# Minibinder mutations against dTDP-4-dehydrorhamnose 3,5-epimerase

The target was dTDP-4-dehydrorhamnose 3,5-epimerase from Alphaproteobacteria.

Target sequence: MTKNEFKSEIENLIISPLKQIIDERGKIMHMLKKDSEIFSSFGEIYFSTLNPGIIKGWHSHKKSVSNLSVIHGFVKLVIFDGRTKSKSKDKLQILNLSEVNYYLITIPPGVWYSFKNIAQEKTIIANCSTLQYDEKECLKMPINDPAIPFFW

Starting binder, the initial parent: MKKKVVKEISKEKFEEIKEKLKKYEAEQAMINEDGATVVDKDDNIIAIEKQGDKYIVELTVKEEKLDEILKYLGLK

Co-folded model of the target and the binder:
């Protein structure tokens, strides 16, 4: 084992390897369990689909924690720490996630994220957040906003 | 435009490609006993995986880079 790129570089961002059970019938992709150290509360679960090449973001949340996993396809996830008091302020982290690179990404409040479908098929991203969707707690910035030093 | 190529390979070729991927100039790489996935800065994806008794290489790469990548991997 010579490269293991999935260590968090952003304060309170958690990158957790996830288990799959595969046999001749298909597979079970575990995501989040109540007794996991990651789990704190259940707000909402939903699935996002993206066509090839589509980019979404930048998104951030004031209070909600986002637990994301890529259950189909291949996604480049970019995370930016814009928190003024963070030990990792202004840090960018890039994570390339898929069914075979199967991880739970736990994104704390105040942290920005954007993702691009880099596969040639529709991508499915599961999100299990700690709070229900509330438009007033969800923050957005344009993809090309210069406040984030990453350009797609 | 990207091209997707999926091909069954021998175990010997799988191990050879895994070693080559350790040296590939990647933005991010995951390499372990059961496979490897590398993604470069142009979003070219090179993956190998053991699927039961089969060994698979999967490329999702820019069309203009396909030939170069196939030659690098020893598949052409």
């Amino acid at each position: 084992m010579t490269k293991n790129e999935f260590k968090s570089e952003i304060e309170n961002l958690i990158i957790s390897p996830l288990k799959q059970i595969i046999d001749e019938r298909g597979k079970i992709m575990h995501m989040l369990k109540k007794d996991s150290e990651i789990f704190s509360s259940f707000g909402e679960i939903y699935f996002s689909t993206l066509n090839p090449g589509i980019i979404k973001g930048w998104h951030s949340h004031k209070k909600s924690v986002s637990n994301l996993s890529v259950i189909h396809g291949f996604v480049k996830l970019v995370i930016f720490d814009g928190r003024t008091k963070s030990k990792s302020k202004d840090k960018l982290q890039i994570l390339n996630l898929s069914e075979v690179n199967y991880y739970l990404i736990t994104i704390p409040p105040g942290v920005w994220y954007s993702f691009k479908n880099i596969a040639q098929e529709k991508t499915i991203i599961a999100n299990c957040s700690t709070l229900q969707y509330d438009e007033k707690e969800c923050l957005k910035m344009p993809i090309n906003d210069p406040a984030i030093p990453f350009f797609w | 435009m990207k091209k997707k190529v999926v091909k069954e390979i021998s175990k010997e070729k799988f191990e050879e490609i895994k070693e080559k991927l350790k040296k590939y100039e990647a933005e991010q790489a995951m390499i372990n006993e059961d496979g490897a996935t590398v993604v470069d800065k142009d979003d070219n994806i090179i993956a190998i995986e053991k699927q039961g008794d089969k060994y698979i290489v999967e490329l999702t790469v820019k069309e203009e880079k396909l030939d170069e990548i196939l030659k690098y991997l020893g598949l052409k």

All structures and outcomes below are computed predictions, and none was tested experimentally.

## A29L/E33A

A29, on binder strand 2, rested against target K3, while the loop residue E33 had no consistent contact. Introducing A29L/E33A left the predicted affinity about the same. L29 lay against target M1 instead, and A33 stayed out of contact. Binder Q28 lost its packing on target L95 and its hydrogen bond to the I94 backbone. The larger side chain seemingly just traded one contact for another, and the parent was kept.

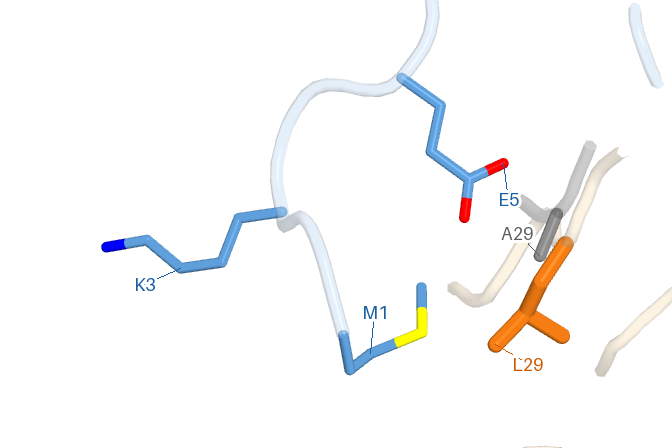
A29L near target M1, K3 and E5, with the old side chain in gray, the new one in orange and target residues in blue. The close-ups each come from a single predicted structure, whose polar contacts are dashed; the description keeps to bonds found in a majority of the models.

## E27R/E49Q

E27, on strand 2, formed a salt bridge with target K76 and leaned on I94. E49, on strand 4, grazed target V100. With E27R/E49Q, modelled binding got far worse, and the pair was dropped. The variant could not be placed reliably on the target. An arginine facing K76 would turn attraction into repulsion, a likely cause, although E27R was not tried alone.

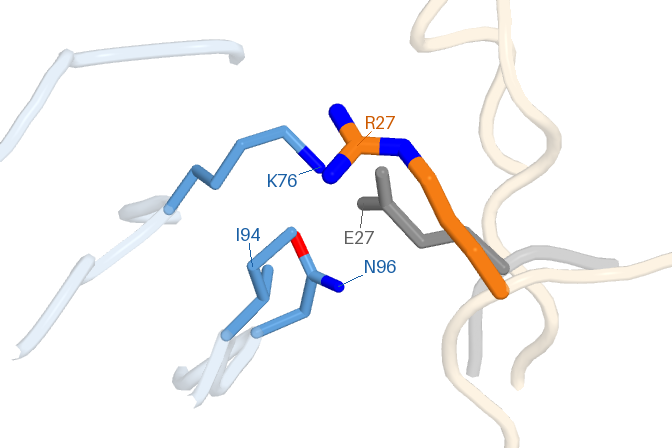
E27R laid onto the parent's pose, with target K76, I94 and N96.

## Q28L

Q28, on strand 2, packed against target F6 and L95 and hydrogen-bonded to N96 and to the backbone of I94 and N96. For the binder carrying Q28L, predicted association was strongly disfavored relative to the parent, which stayed. No dependable binding mode emerged. Leucine is similar in size but lacks the amide, and it may have fitted poorly against these polar groups.

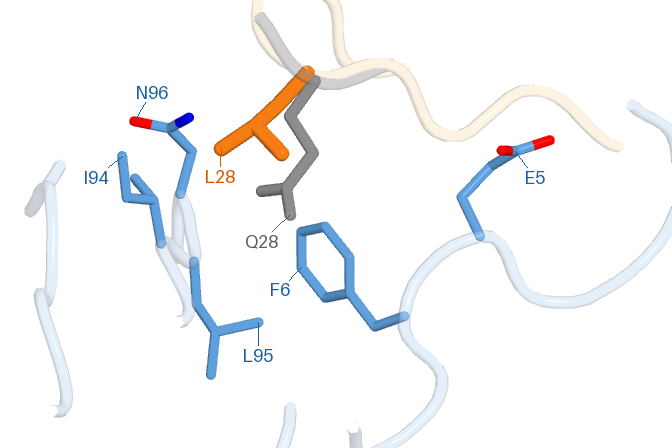
Q28L with target E5, F6, I94, L95 and N96.

## Q28P

Q28P put proline in place of the same hydrogen-bonding glutamine. It left the computed affinity roughly unchanged and was not adopted. P28 only brushed target N4, F6 and N96, but the binder shifted: the backbone of its L21 and K22 hydrogen-bonded to target N4, and its A29 packed there too. These contacts may have compensated, so lost hydrogen bonds alone need not explain the leucine result.

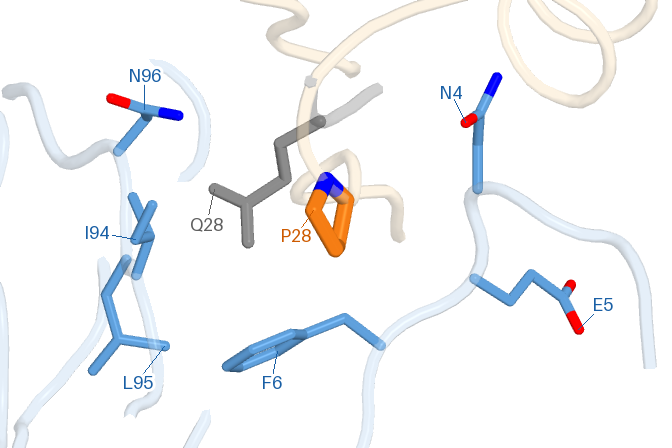
Q28P with target N4, E5, F6, I94, L95 and N96.

## D43H

D43, on strand 4, formed salt bridges with target K76 and K116 and lay against I118. With D43H, predicted binding got much worse, and the mutation was discarded. The position of the binder became uncertain. Histidine is bulkier and mostly neutral, so it probably could not replace a carboxylate between the lysines.

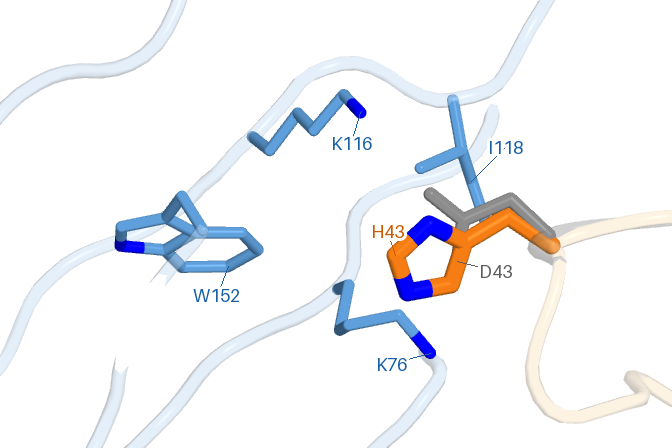
D43H laid onto the parent's pose, with target K76, K116, I118 and W152.

## K22Q/E27D

K22, on helix 1, lightly touched target T2 and K3, and E27 paired with target K76. For the binder carrying K22Q/E27D, modelled association was heavily disfavored, so the parent stood. There was no trustworthy complex to inspect. Aspartate keeps the charge but is a carbon shorter, suggesting that reach to K76 also mattered, though K22Q could have contributed.

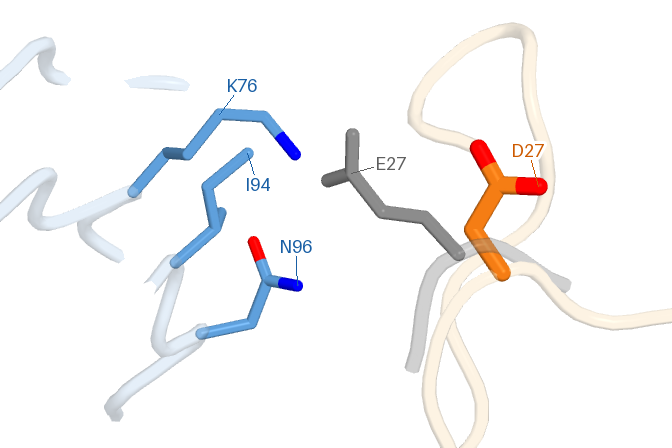
E27D with target K76, I94 and N96.

## D40R

D40, on strand 3, made only glancing contact with target K76. Introducing D40R sharply decreased the predicted affinity, and it was not kept. The binder found no well-defined placement. So light a contact explains little, but the aspartate may have helped balance the positive charge around K76, which arginine would add to.

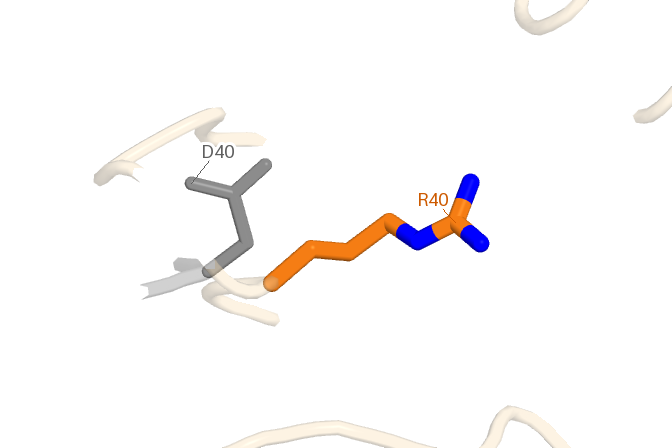
D40R, with no target residue close enough to draw.

## E49P

E49 just reached target V100 from strand 4. With E49P, computed binding stayed about where it was, and the parent was retained. P49 skimmed V100 in the same way, while binder Q28 lost its packing on target L95. Proline often disrupts strands, so the tolerance suggested that little depended on this position.

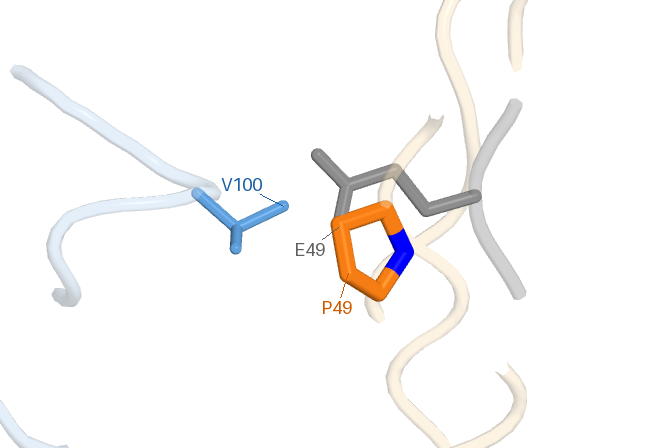
E49P beside target V100.

## A47L

A47, also on strand 4, had no lasting contact with the target. For the binder carrying A47L, predicted association was favored over the parent, and this variant became the new parent. L47 packed against target V100, probably because the longer hydrophobic side chain spanned a gap that alanine left open. The gain came even though binder Q28 lost its contact with target L95 and its hydrogen bond to the I94 backbone.

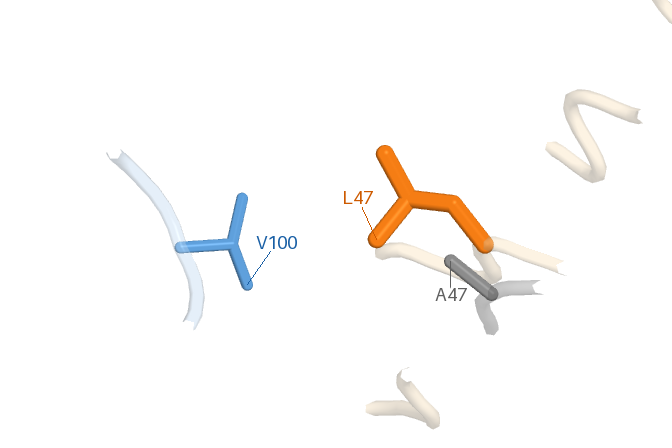
A47L beside target V100.

## D40Q

D40Q placed a neutral amide where the aspartate had grazed target K76. It decreased the modelled affinity and was rejected. Q40 had no consistent contact, and the binder moved, gaining a hydrogen bond from its I31 backbone to target N4. Both replacements of D40 fit the idea that negative charge helped here, with its removal costing less than its reversal.

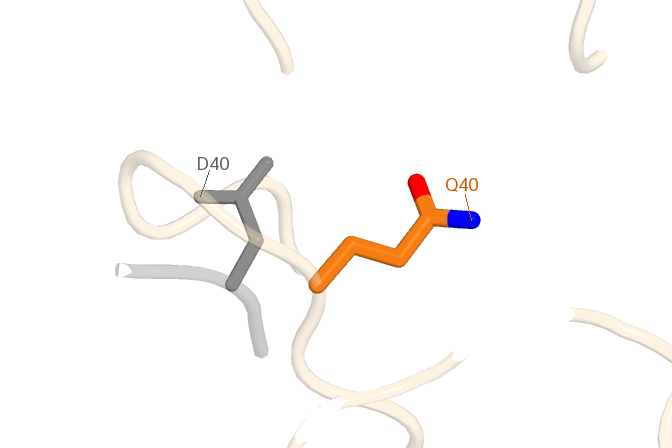
D40Q, with no target residue near enough to show.

## M30W/E49Q

In the A47L parent, M30 on strand 2 lay against target N4 and Y103, and E49 against V100. With M30W/E49Q, predicted binding got better, and both mutations were carried forward. W30 packed against target F6, V100, N101 and Y103 and hydrogen-bonded to Y103. Q49 only skimmed V100, which binder T37 now also contacted.

The indole, offering both a broad nonpolar face and a hydrogen-bond donor, was the likelier source of the gain, but the mutations were not separated. The result also pointed to E27R as the main problem in E27R/E49Q.

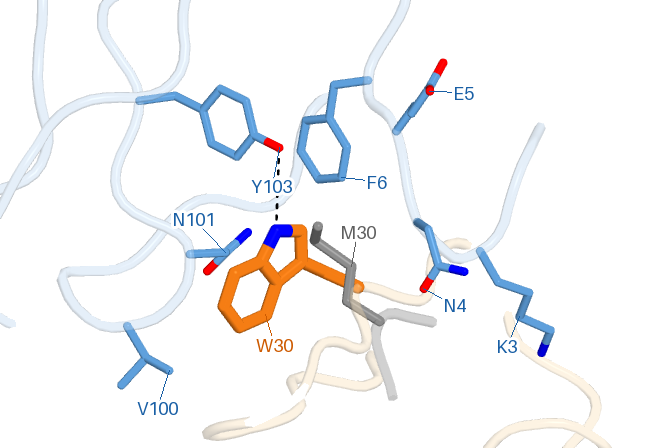
M30W with target K3, N4, E5, F6, V100, N101 and Y103.

## T37V

T37, on strand 3, sat against target F74, V100 and N101. For the binder carrying T37V, computed association was on par with the parent, so threonine stayed. V37 touched the same residues, while binder D43 lost its salt bridge with target K116. The similar branched shape apparently mattered more than the hydroxyl.

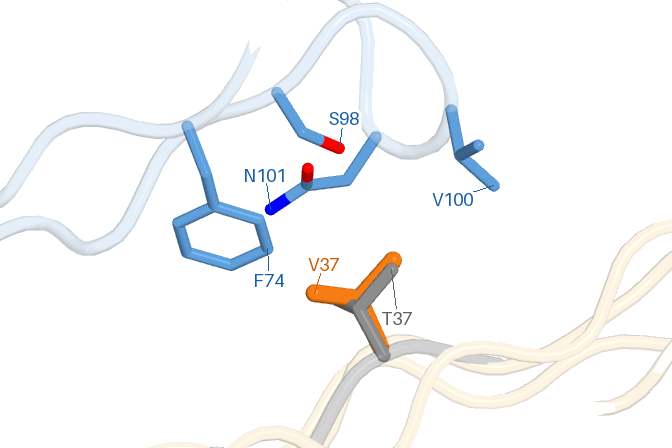
T37V with target F74, S98, V100 and N101.

## K2I/L21D

Binder K2, on strand 1, hydrogen-bonded to the backbone of target I118 and packed against Q120. L21, on helix 1, brushed target K3. Introducing K2I/L21D greatly decreased the predicted affinity, and neither mutation was kept. I2 still touched Q120 but lost the hydrogen bond, D21 had no regular contact, and binder T37 came away from target V100. The missing bond may have mattered, or aspartate may have unsettled the helix, and this pair could not distinguish the two.

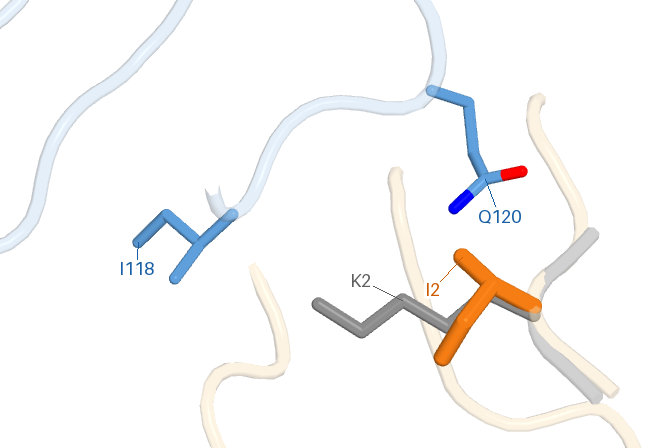
K2I with target I118 and Q120.

## I31E/I45A

I31, on strand 2, lightly contacted target K3 and N4, while I45, on strand 4, covered target F74 and I118. With I31E/I45A, modelled binding got far worse, and the parent stayed. No reliable arrangement of the complex was found. Alanine probably left the hydrophobic patch poorly covered, though the new charge at position 31 may have shared the blame.

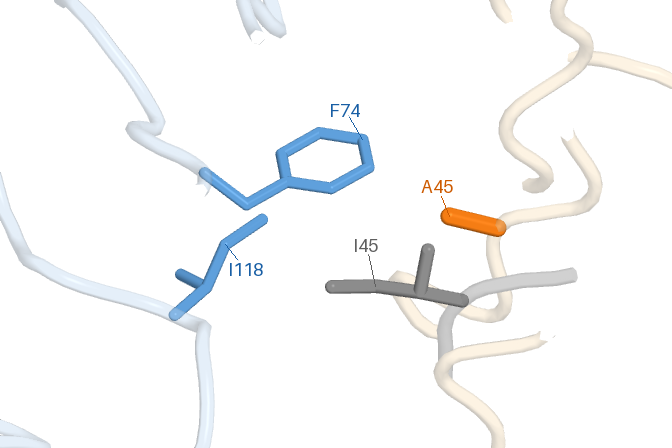
I45A with target F74 and I118.

## N32R/G35A

N32, on strand 2, grazed target N4, and G35, on strand 3, had no persistent contact. For the binder carrying N32R/G35A, predicted association was favored, making it the new parent. R32 hydrogen-bonded to target Y103, already a partner of binder W30, and A35 just touched target V100. Arginine's reach may have helped, and alanine may have stiffened the strand, but neither was tried alone.

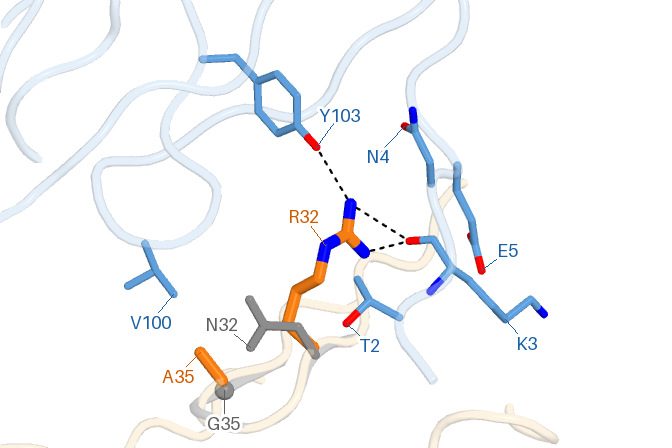
N32R/G35A with target T2, K3, N4, E5, V100 and Y103.

## A29P/R32L

In this parent, A29 skimmed target E5 and R32 hydrogen-bonded to target Y103. Introducing A29P/R32L lowered the computed affinity by a wide margin, and the pair was discarded. P29 had no stable contact, and L32 only brushed target T2 and K3. Losing the bond to Y103 was a plausible cause, as was proline distorting strand 2.

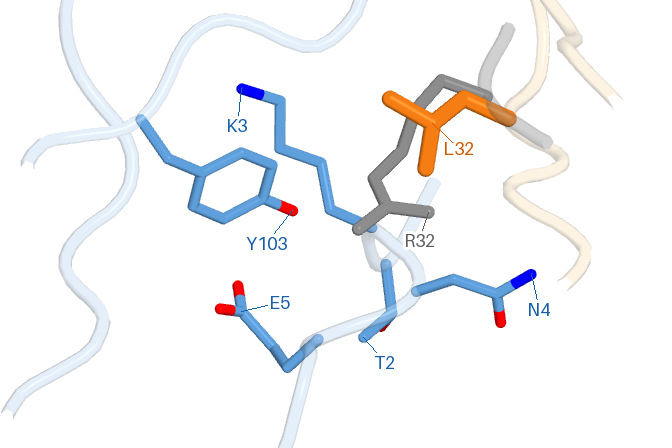
R32L with target T2, K3, N4, E5 and Y103.

## W30L/R32D

W30 and R32 both hydrogen-bonded to target Y103, and W30 also packed against it and against F6, V100 and N101. With W30L/R32D, predicted binding got much worse, so the parent was kept. L30 touched target N4, F6 and N101, D32 grazed N4, and neither reached Y103. Binder T37 lost target V100, while binder Q28 gained packing on target N96 and binder A29 on target T2. These gains apparently could not offset the loss around Y103, though each mutation's share remained unknown.

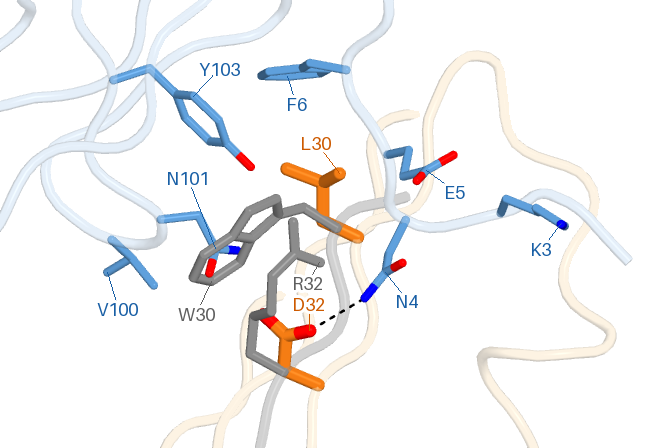
W30L/R32D with target K3, N4, E5, F6, V100, N101 and Y103.

## Final design

The best design carried M30W/N32R/G35A/A47L/E49Q. It was predicted to bind far better than the starting binder, with a confidently modelled interface.

Final sequence: MKKKVVKEISKEKFEEIKEKLKKYEAEQAWIREDAATVVDKDDNIILIQKQGDKYIVELTVKEEKLDEILKYLGLK

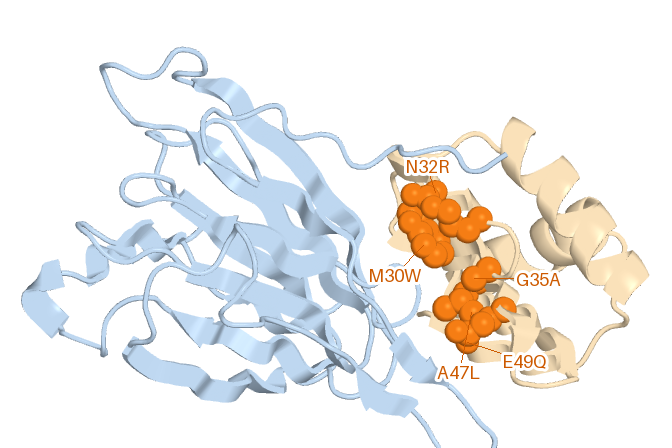
The final complex, with the target in pale blue, the binder in pale orange and side chains that differ from the start as orange spheres.

## What the predictions favored

The predictions favored negative charge facing target K76 and K116, supplied by binder E27, D43 and probably the nearby D40. Every variant that removed, reversed or shortened one of these acids fared worse.

They also favored nonpolar cover for target F74, I118 and V100, from binder V39, I45 and L47, with a small branched residue at position 37. Leucine at 47 was the only gain traced to a single mutation. Around target F6 and Y103, the preferred combination was a large aromatic donor at binder position 30 and a long donor at 32, although the evidence came from paired mutations.

Binder Q28 hydrogen-bonded to the backbone of target I94 and N96. At the edge, binder K2 bonded to the target I118 backbone and binder K4, never varied, paired with target E121. Position 49 was tolerant. The changes to avoid were positive charge near target K76, leucine at binder position 28 and, less certainly, shrinking I45 or replacing K2, W30 or R32.